# Minibinder variants against a DinB family protein

Target, a DinB family protein: MRWKVEGLDELDARRSLTPTGLSLLGLVHHTAVCACEYFGVVFDRPFPEPTPDVDADPHADFVVPAEVSLAEALGYVDRAWAHADATIDALDLDATGVVPWWTAPRDVVTLRRVLVHMVAEAHRHAGHADVLRERLDGLAGLRPDATNLPDDVTWHHHVARVDRTAREAAERSA

Starting binder: MTKEEWALQMLARLHAHGIAKRLVDRLIEGLADAIRNSSPAEREAFFSALYDDLYAVKILGLDEPR

Computed backbone of the complex, before any changes:
Amino acid sequence: MRWKVEGLDELDARRSLTPTGLSLLGLVHHTAVCACEYFGVVFDRPFPEPTPDVDADPHADFVVPAEVSLAEALGYVDRAWAHADATIDALDLDATGVVPWWTAPRDVVTLRRVLVHMVAEAHRHAGHADVLRERLDGLAGLRPDATNLPDDVTWHHHVARVDRTAREAAERSA
Amino acid sequence: MTKEEWALQMLARLHAHGIAKRLVDRLIEGLADAIRNSSPAEREAFFSALYDDLYAVKILGLDEPR
């Protein structure tokens, strides 16, 4: 997911790409904050750097302040994941923790439960980033070195077909 | 299929995606340890817990905030 920000300038990395204010840097930053909290305070191993105050503003972790450069933000992302990885290495899968923002009794969790949760979260936001990056500059595919897209497709014919079927279906329902 | 077979297939698919690879690898390490080093009862408990966790995300993945 971090690679979906690579090659972008400050504006393109940060700007809103949806009416709800999603940006590529916002998604990358949010996911890293989640990782360092779920694999941090949840297991009494708090991340030693400040995290956004999502209790005061539920969208705080989707925004990187303008005074923080893209390079500084990506450095923070890397340190947040390094902290998460350290917790994952240190604990058994059956180690227990408490998620302060979940509802009891489901707020008592194991490392295994949090790993599964974060795999799902990471996949969901990777899908968001894929669509946003493609819309921004056409960069598509699952990974930089292996896409799940065919190489021999004439994309403008496919787009035209999709749009034609949409128009025809709408005419039938009218 | 059994809970073990389902969990093995799900982890293999997640591994092939390459997304959150470190997290998936940690789960796979636990699986390998359970297969190699656990009593039959401990292995059954591990796979039952893993199945329940994967199932909870599949069914209830949006039931908790963030």

All structures and effects on binding described here are computed, not measured.

## Helices 1 and 2

Trial 1 makes the replacement L27V in the binder's helix 2, and predicted binding is reduced. Leucine rests against target L115 and V116, whereas the shorter valine reaches only L115. The lost nonpolar contact is the likely cost, and the starting binder remains the parent sequence.

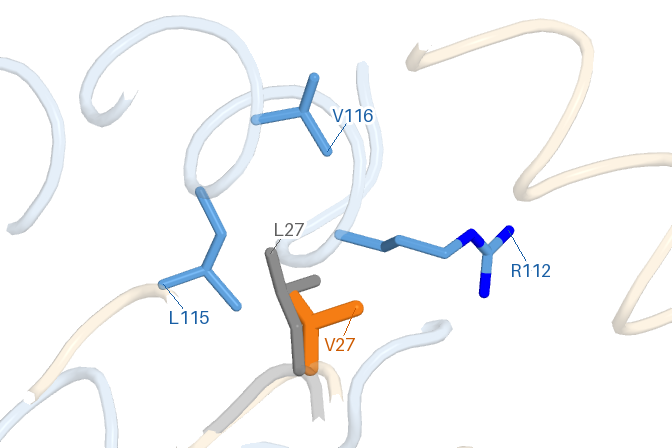
Binder L27V beside target R112, L115 and V116, with the old side chain gray, the new one orange and target residues blue. Dashes in these pictures mark polar contacts in a single prediction; the text follows the consensus of the predictions, so the two can differ.

In trial 2, H17S in helix 1 leaves predicted binding essentially unchanged. Serine keeps the hydrogen bond to target H123 and the backbone hydrogen bond to R143, but no longer packs against H123. Binder A20 gains contact with target V119, while binder R66 loses its backbone hydrogen bonds to target Y38 and H117. The histidine ring appears dispensable, though serine is not adopted.

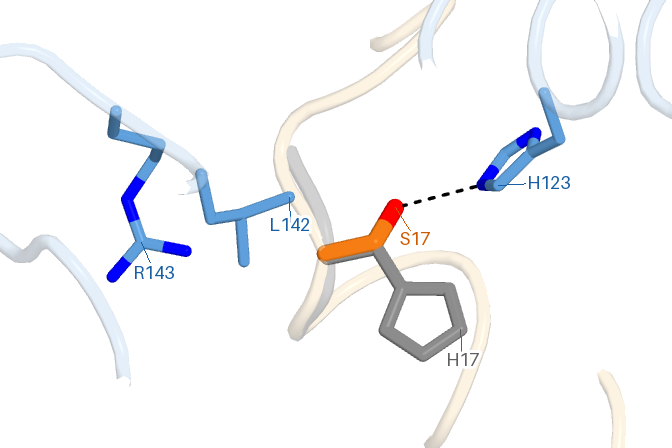
Binder H17S with target H123, L142 and R143.

Trial 3, L23V in helix 2, is neither favored nor disfavored by the calculation. Leucine sits in a hydrophobic pocket of target F39, W81, L115, M118 and V119, and valine gives up W81 and V119. Binder A20 and R22 pick up target W81 and I88, respectively, which may compensate. The parent sequence stands.

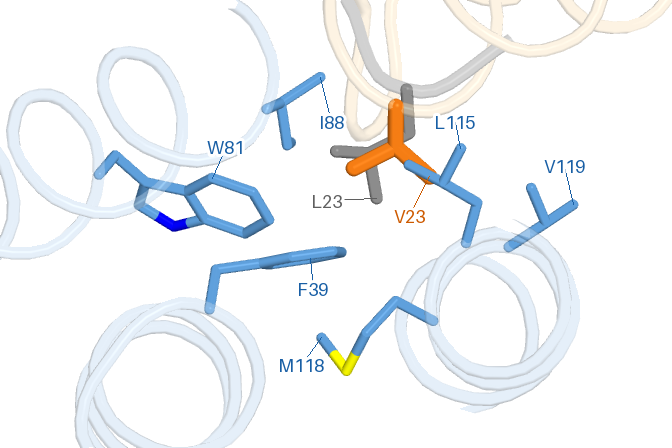
Binder L23V among target F39, W81, L115, M118 and V119.

Trial 4 combines H17T and L23M, and the variant is predicted to bind better. Threonine preserves the interactions with target H123 and R143, and methionine touches the same pocket residues as leucine. A flexible methionine or a compact threonine might fit more comfortably, but the contacts do not explain the gain, and neither replacement can be credited alone. Both enter the parent sequence.

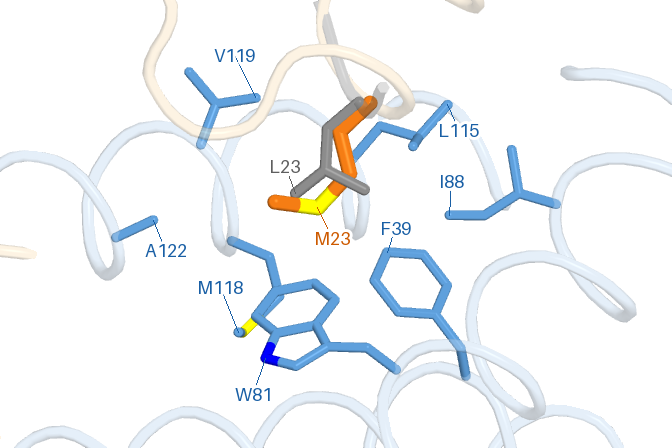
Binder L23M among target F39, W81, L115, M118 and V119.

Trial 5 pairs M23N with R26K in helix 2, and predicted binding stays about level. Asparagine retains target F39, L115 and V119 but loses W81 and M118, while lysine reproduces the arginine's contacts. The pocket seems to tolerate a small, neutral polar group, at least in this pairing. Neither replacement is kept.

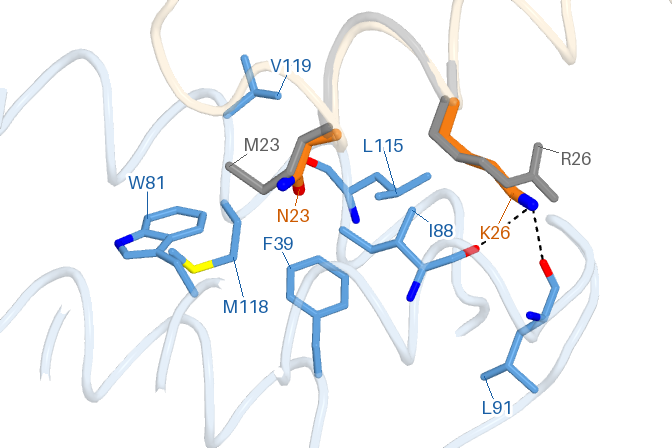
Binder M23N and R26K with target F39, W81, I88, L91 and L115.

Trial 6, M23R, is disfavored by the calculation. Arginine forms a salt bridge with target D85 and still touches W81 and L115, but leaves F39, M118 and V119. Its charge probably draws it away from the nonpolar pocket, a cost the salt bridge does not repay. Methionine stays.

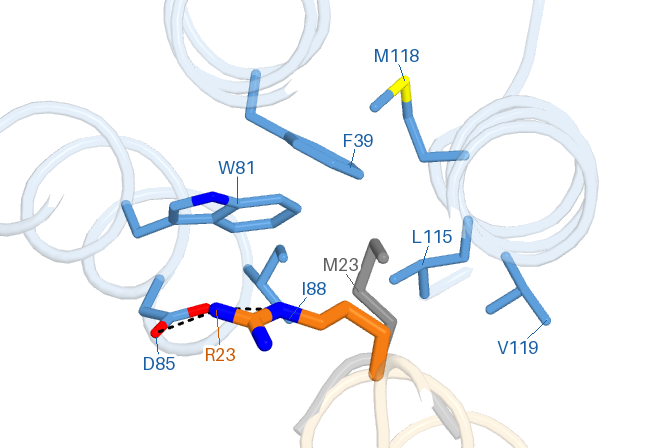
Binder M23R with target F39, W81, D85, M118 and V119.

Trial 7 tests R26K alone, with no appreciable change in predicted binding. Both side chains donate hydrogen bonds to the backbone of target I88 and L91 and lie against I88, L93 and L115. A long aliphatic stem with a positive tip appears sufficient, and the parent sequence keeps arginine.

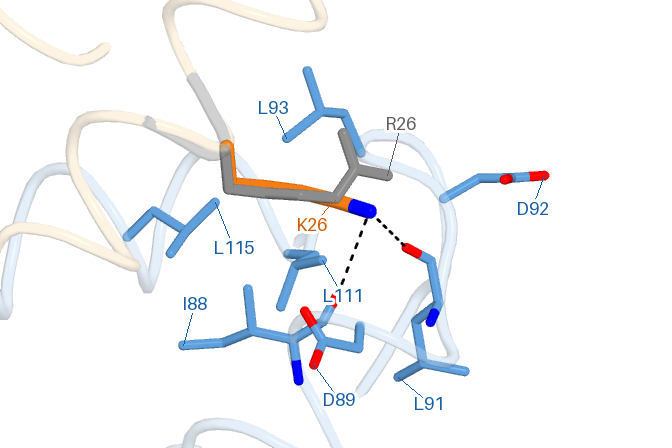
Binder R26K with target I88, L91, L93 and L115.

With L27K in trial 8, the binder is predicted to bind far more weakly. The calculation finds no reliable placement for it, so new contacts cannot be assigned. Putting a charge where leucine meets target L115 and V116 is a plausible cause. Together with L27V, this suggests a need for both reach and nonpolar character, and leucine is retained.

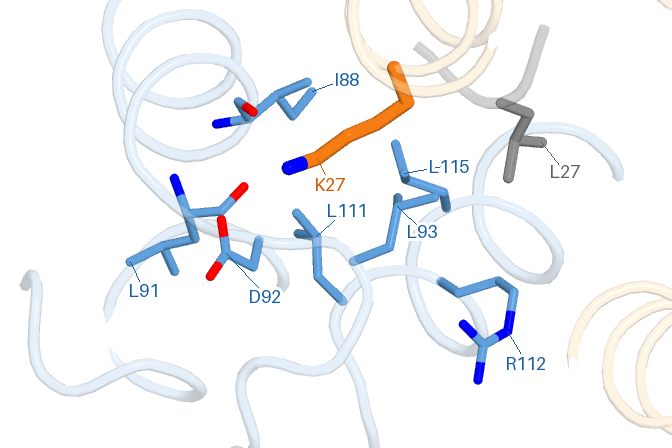
Binder L27K, laid onto the earlier design's pose, near target L93, R112 and L115.

Trial 9 introduces L14N in helix 1, and predicted binding is reduced. Leucine covers target V119 and H123, while asparagine makes no lasting contact. Nearby, binder T17 loses its hold on target H123, and binder A16 its backbone hydrogen bond to target R143. The leucine, which stays, may therefore seat this whole end of the helix.

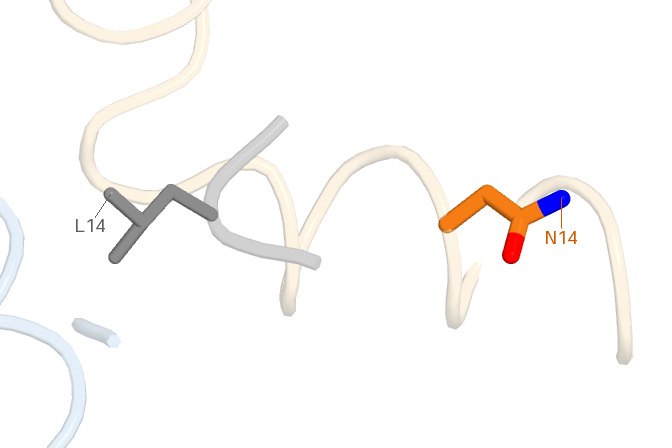
Binder L14N, with the old binder laid onto the new pose.

Trial 10, L31S in helix 2, is favored by the calculation. Neither residue touches the target consistently, so the effect is presumably indirect. Binder L27 gains contact with target R112, and binder D63 forms a salt bridge with target R106, perhaps through a small shift in how the binder sits. The serine joins the parent sequence.

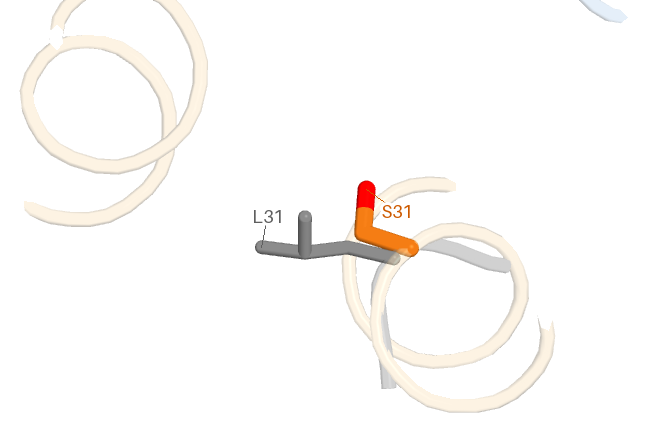
Binder L31S, with no target residue close enough to be drawn.

## The first loop and helix 3

Trial 11 combines I19Y in the first loop with L50E in helix 3, and predicted binding is greatly reduced. Tyrosine keeps target H123, A126 and L142 and adds a hydrogen bond to the L142 backbone, but loses A122. Glutamate trades packing against target R112 for a salt bridge with it. The ring may be too bulky, or the carboxylate costly to strip of water; the trial cannot separate these. Both are dropped.

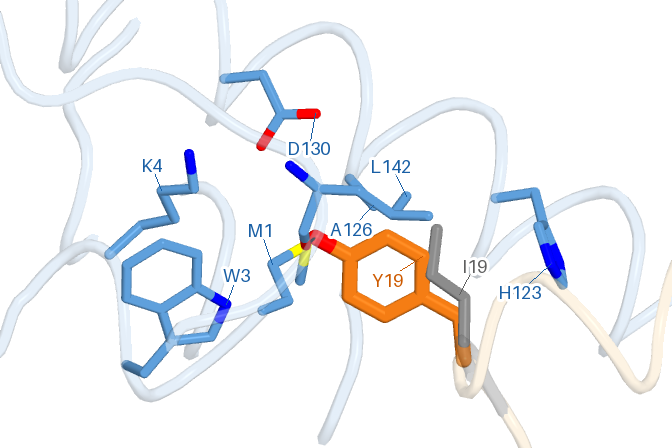
Binder I19Y with target W3, H123, A126 and L142.

In trial 12, K58F in helix 3 gives a variant predicted to bind more tightly. Lysine has no stable partner on the target, whereas phenylalanine lies against target V116 and A120, plausibly extending the hydrophobic interface. Binder D63 also gains a hydrogen bond and packing with target H117, as binder R66 loses its backbone hydrogen bonds to target Y38 and H117. The phenylalanine is carried forward.

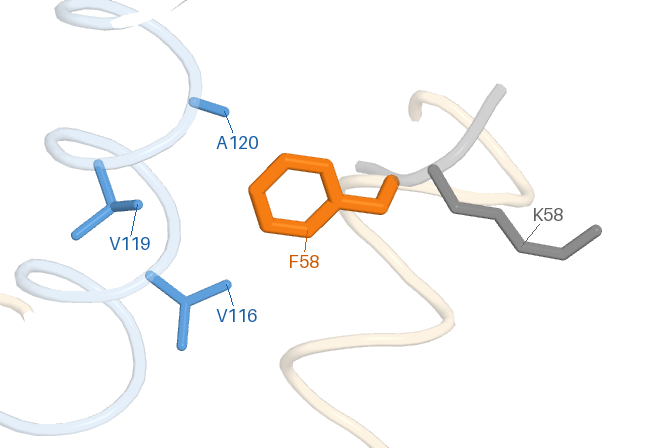
Binder K58F with target V116, V119 and A120.

The variant in trial 13, A20V in the first loop, is predicted to bind worse. Alanine touches target V119, and valine adds A122 and H123. However, binder T17 loses its interactions with target H123 and R143. The larger side chain seems to gain contacts by displacing a neighbor, and alanine is kept.

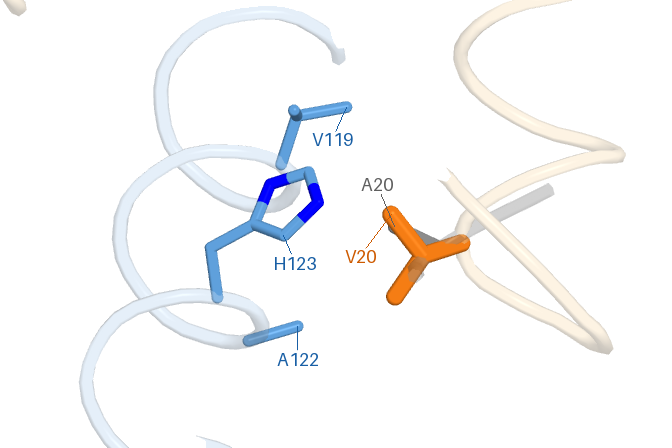
Binder A20V with target V119, A122 and H123.

Trial 14 makes the replacement I19T, and predicted binding is about unchanged. Threonine holds on to target A122 and H123 but falls short of A126 and L142, suggesting that those further contacts contribute little. The parent sequence keeps isoleucine.

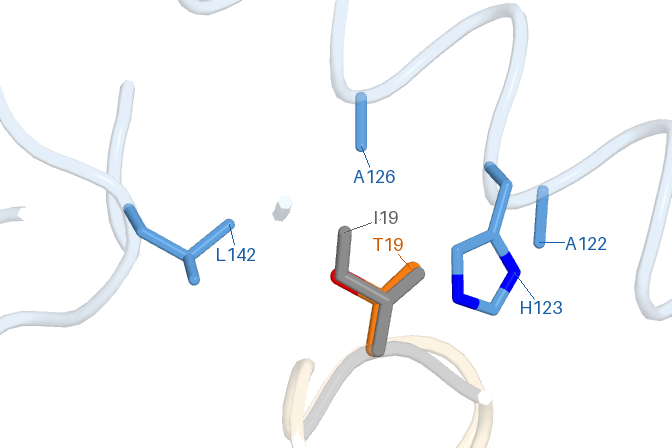
Binder I19T with target A122, H123, A126 and L142.

## The C-terminal tail

In trial 15, L62V makes no clear difference to predicted binding. Leucine and valine alike only graze target R106 and R113. Binder R66 regains its backbone hydrogen bonds to target Y38 and H117 without evident benefit, and valine is not adopted.

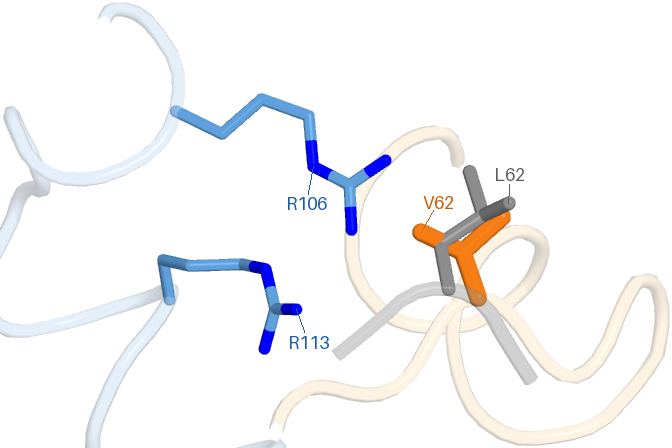
Binder L62V with target R106 and R113.

Trial 16, L62K, is also neutral in the calculation. Lysine merely brushes target R113, and probably has room to keep its charge in solvent, away from the target's arginines. Leucine remains.

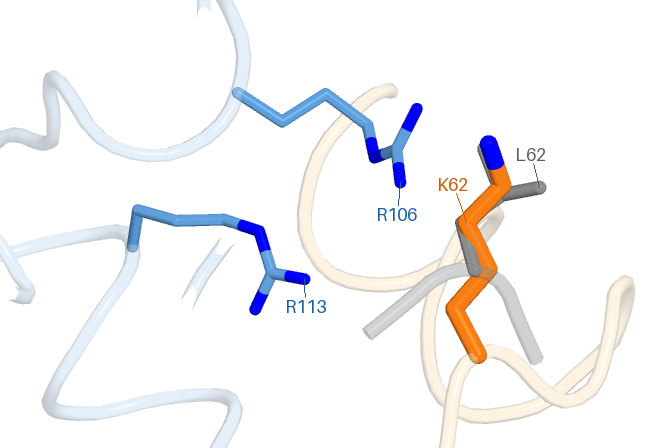
Binder L62K with target R106 and R113.

Trial 17 introduces D63Q, and predicted binding holds roughly steady. Aspartate has a salt bridge with target R113, a hydrogen bond to H117, and packing against W102 and H117; glutamine sustains none of these. Binder R66 recovers a backbone hydrogen bond to target Y38, so the tail may have alternative arrangements of similar worth. The parent sequence is unaltered.

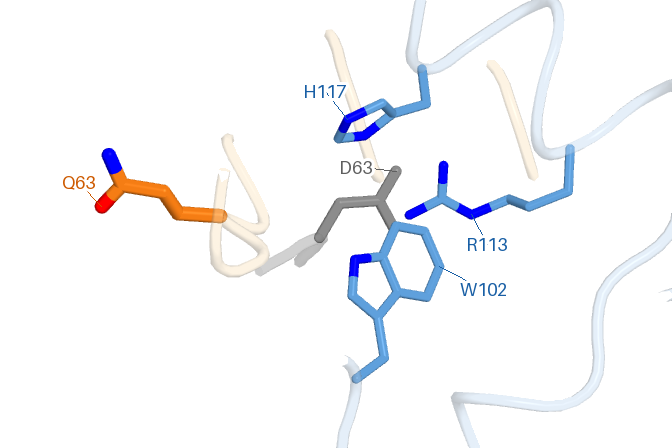
Binder D63Q with target W102, R113 and H117.

## Around target V116 and V119

Trial 18 pairs V24L in helix 2 with V57N in helix 3 and is disfavored by the calculation. Leucine meets target V119 as valine did, while asparagine keeps target V116 but loses H117. Binder L14 also loses contact with target V119. Crowding by the leucine or an amide against nonpolar surface could each be responsible, and neither replacement is kept.

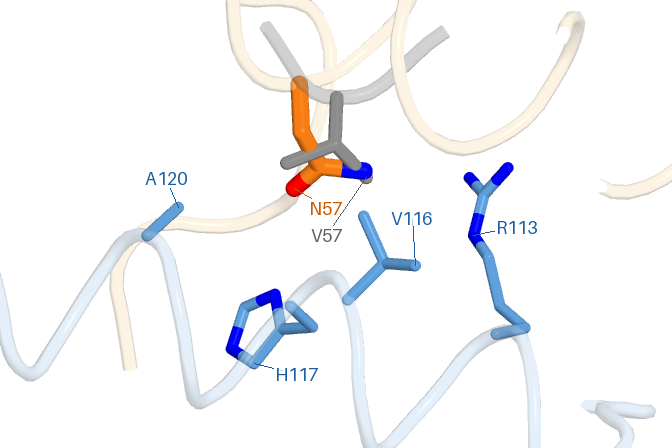
Binder V57N with target R113, V116, H117 and A120.

With L14F in trial 19, the binder is predicted to bind about as well as the parent sequence. Phenylalanine covers target V119 and H123 just as leucine does, although binder R22 loses its salt bridge with target D85. Set beside L14N, this suggests that hydrophobic bulk matters more here than exact shape. Leucine stays.

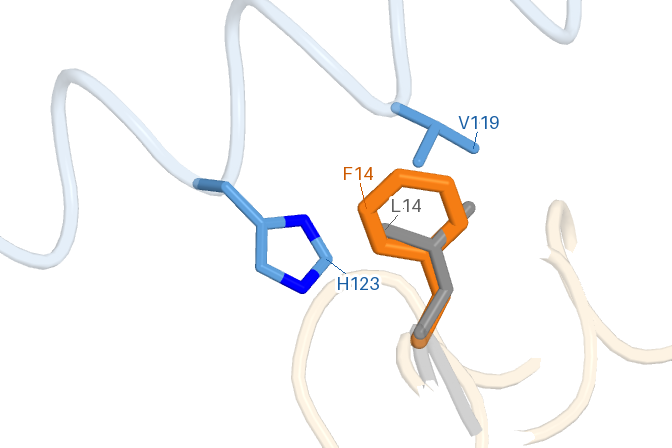
Binder L14F with target V119 and H123.

## The whole interface

The best design carries H17T, L23M, L31S and K58F. It is predicted to bind far better than the starting binder, and its interface is modelled with confidence.

Final binder: MTKEEWALQMLARLHATGIAKRMVDRLIEGSADAIRNSSPAEREAFFSALYDDLYAVFILGLDEPR

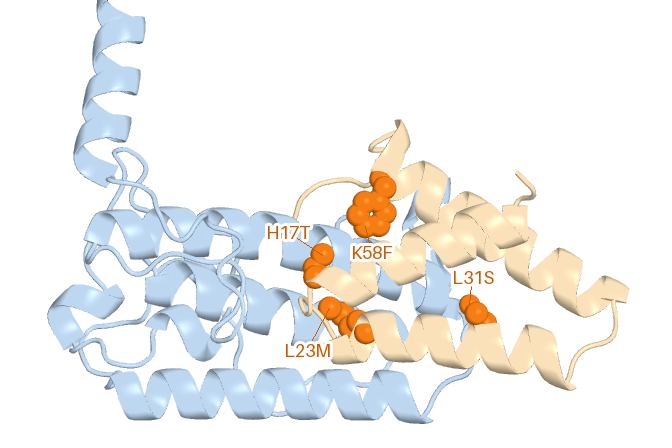
The final complex, with the target pale blue, the binder pale orange and side chains that differ from the start as orange spheres.

The predictions favor nonpolar cover along the target helix bearing L115, V116, V119 and A120. On the binder, that means leucine or phenylalanine at 14, leucine at 27 and phenylalanine at 58, with the valines at 24 and 57 retained. Methionine at 23 occupies the pocket beside target F39 and W81, which also tolerates smaller neutral residues.

Around this core, the favored binder has threonine at 17 hydrogen bonding to target H123, a small residue at 20 to leave it room, and arginine or lysine at 26 for the backbone of target I88 and L91. Serine is preferred to leucine at binder position 31, away from direct contact, while tail positions 62 and 63 accept the replacements tried.

The calculations argue against a positive charge at binder position 23 or 27, a shorter side chain at 27, a small polar one at 14, extra bulk at 20, and tyrosine at 19 together with glutamate at 50. In these predictions, a salt bridge gained at the expense of nonpolar packing is no assurance of better binding.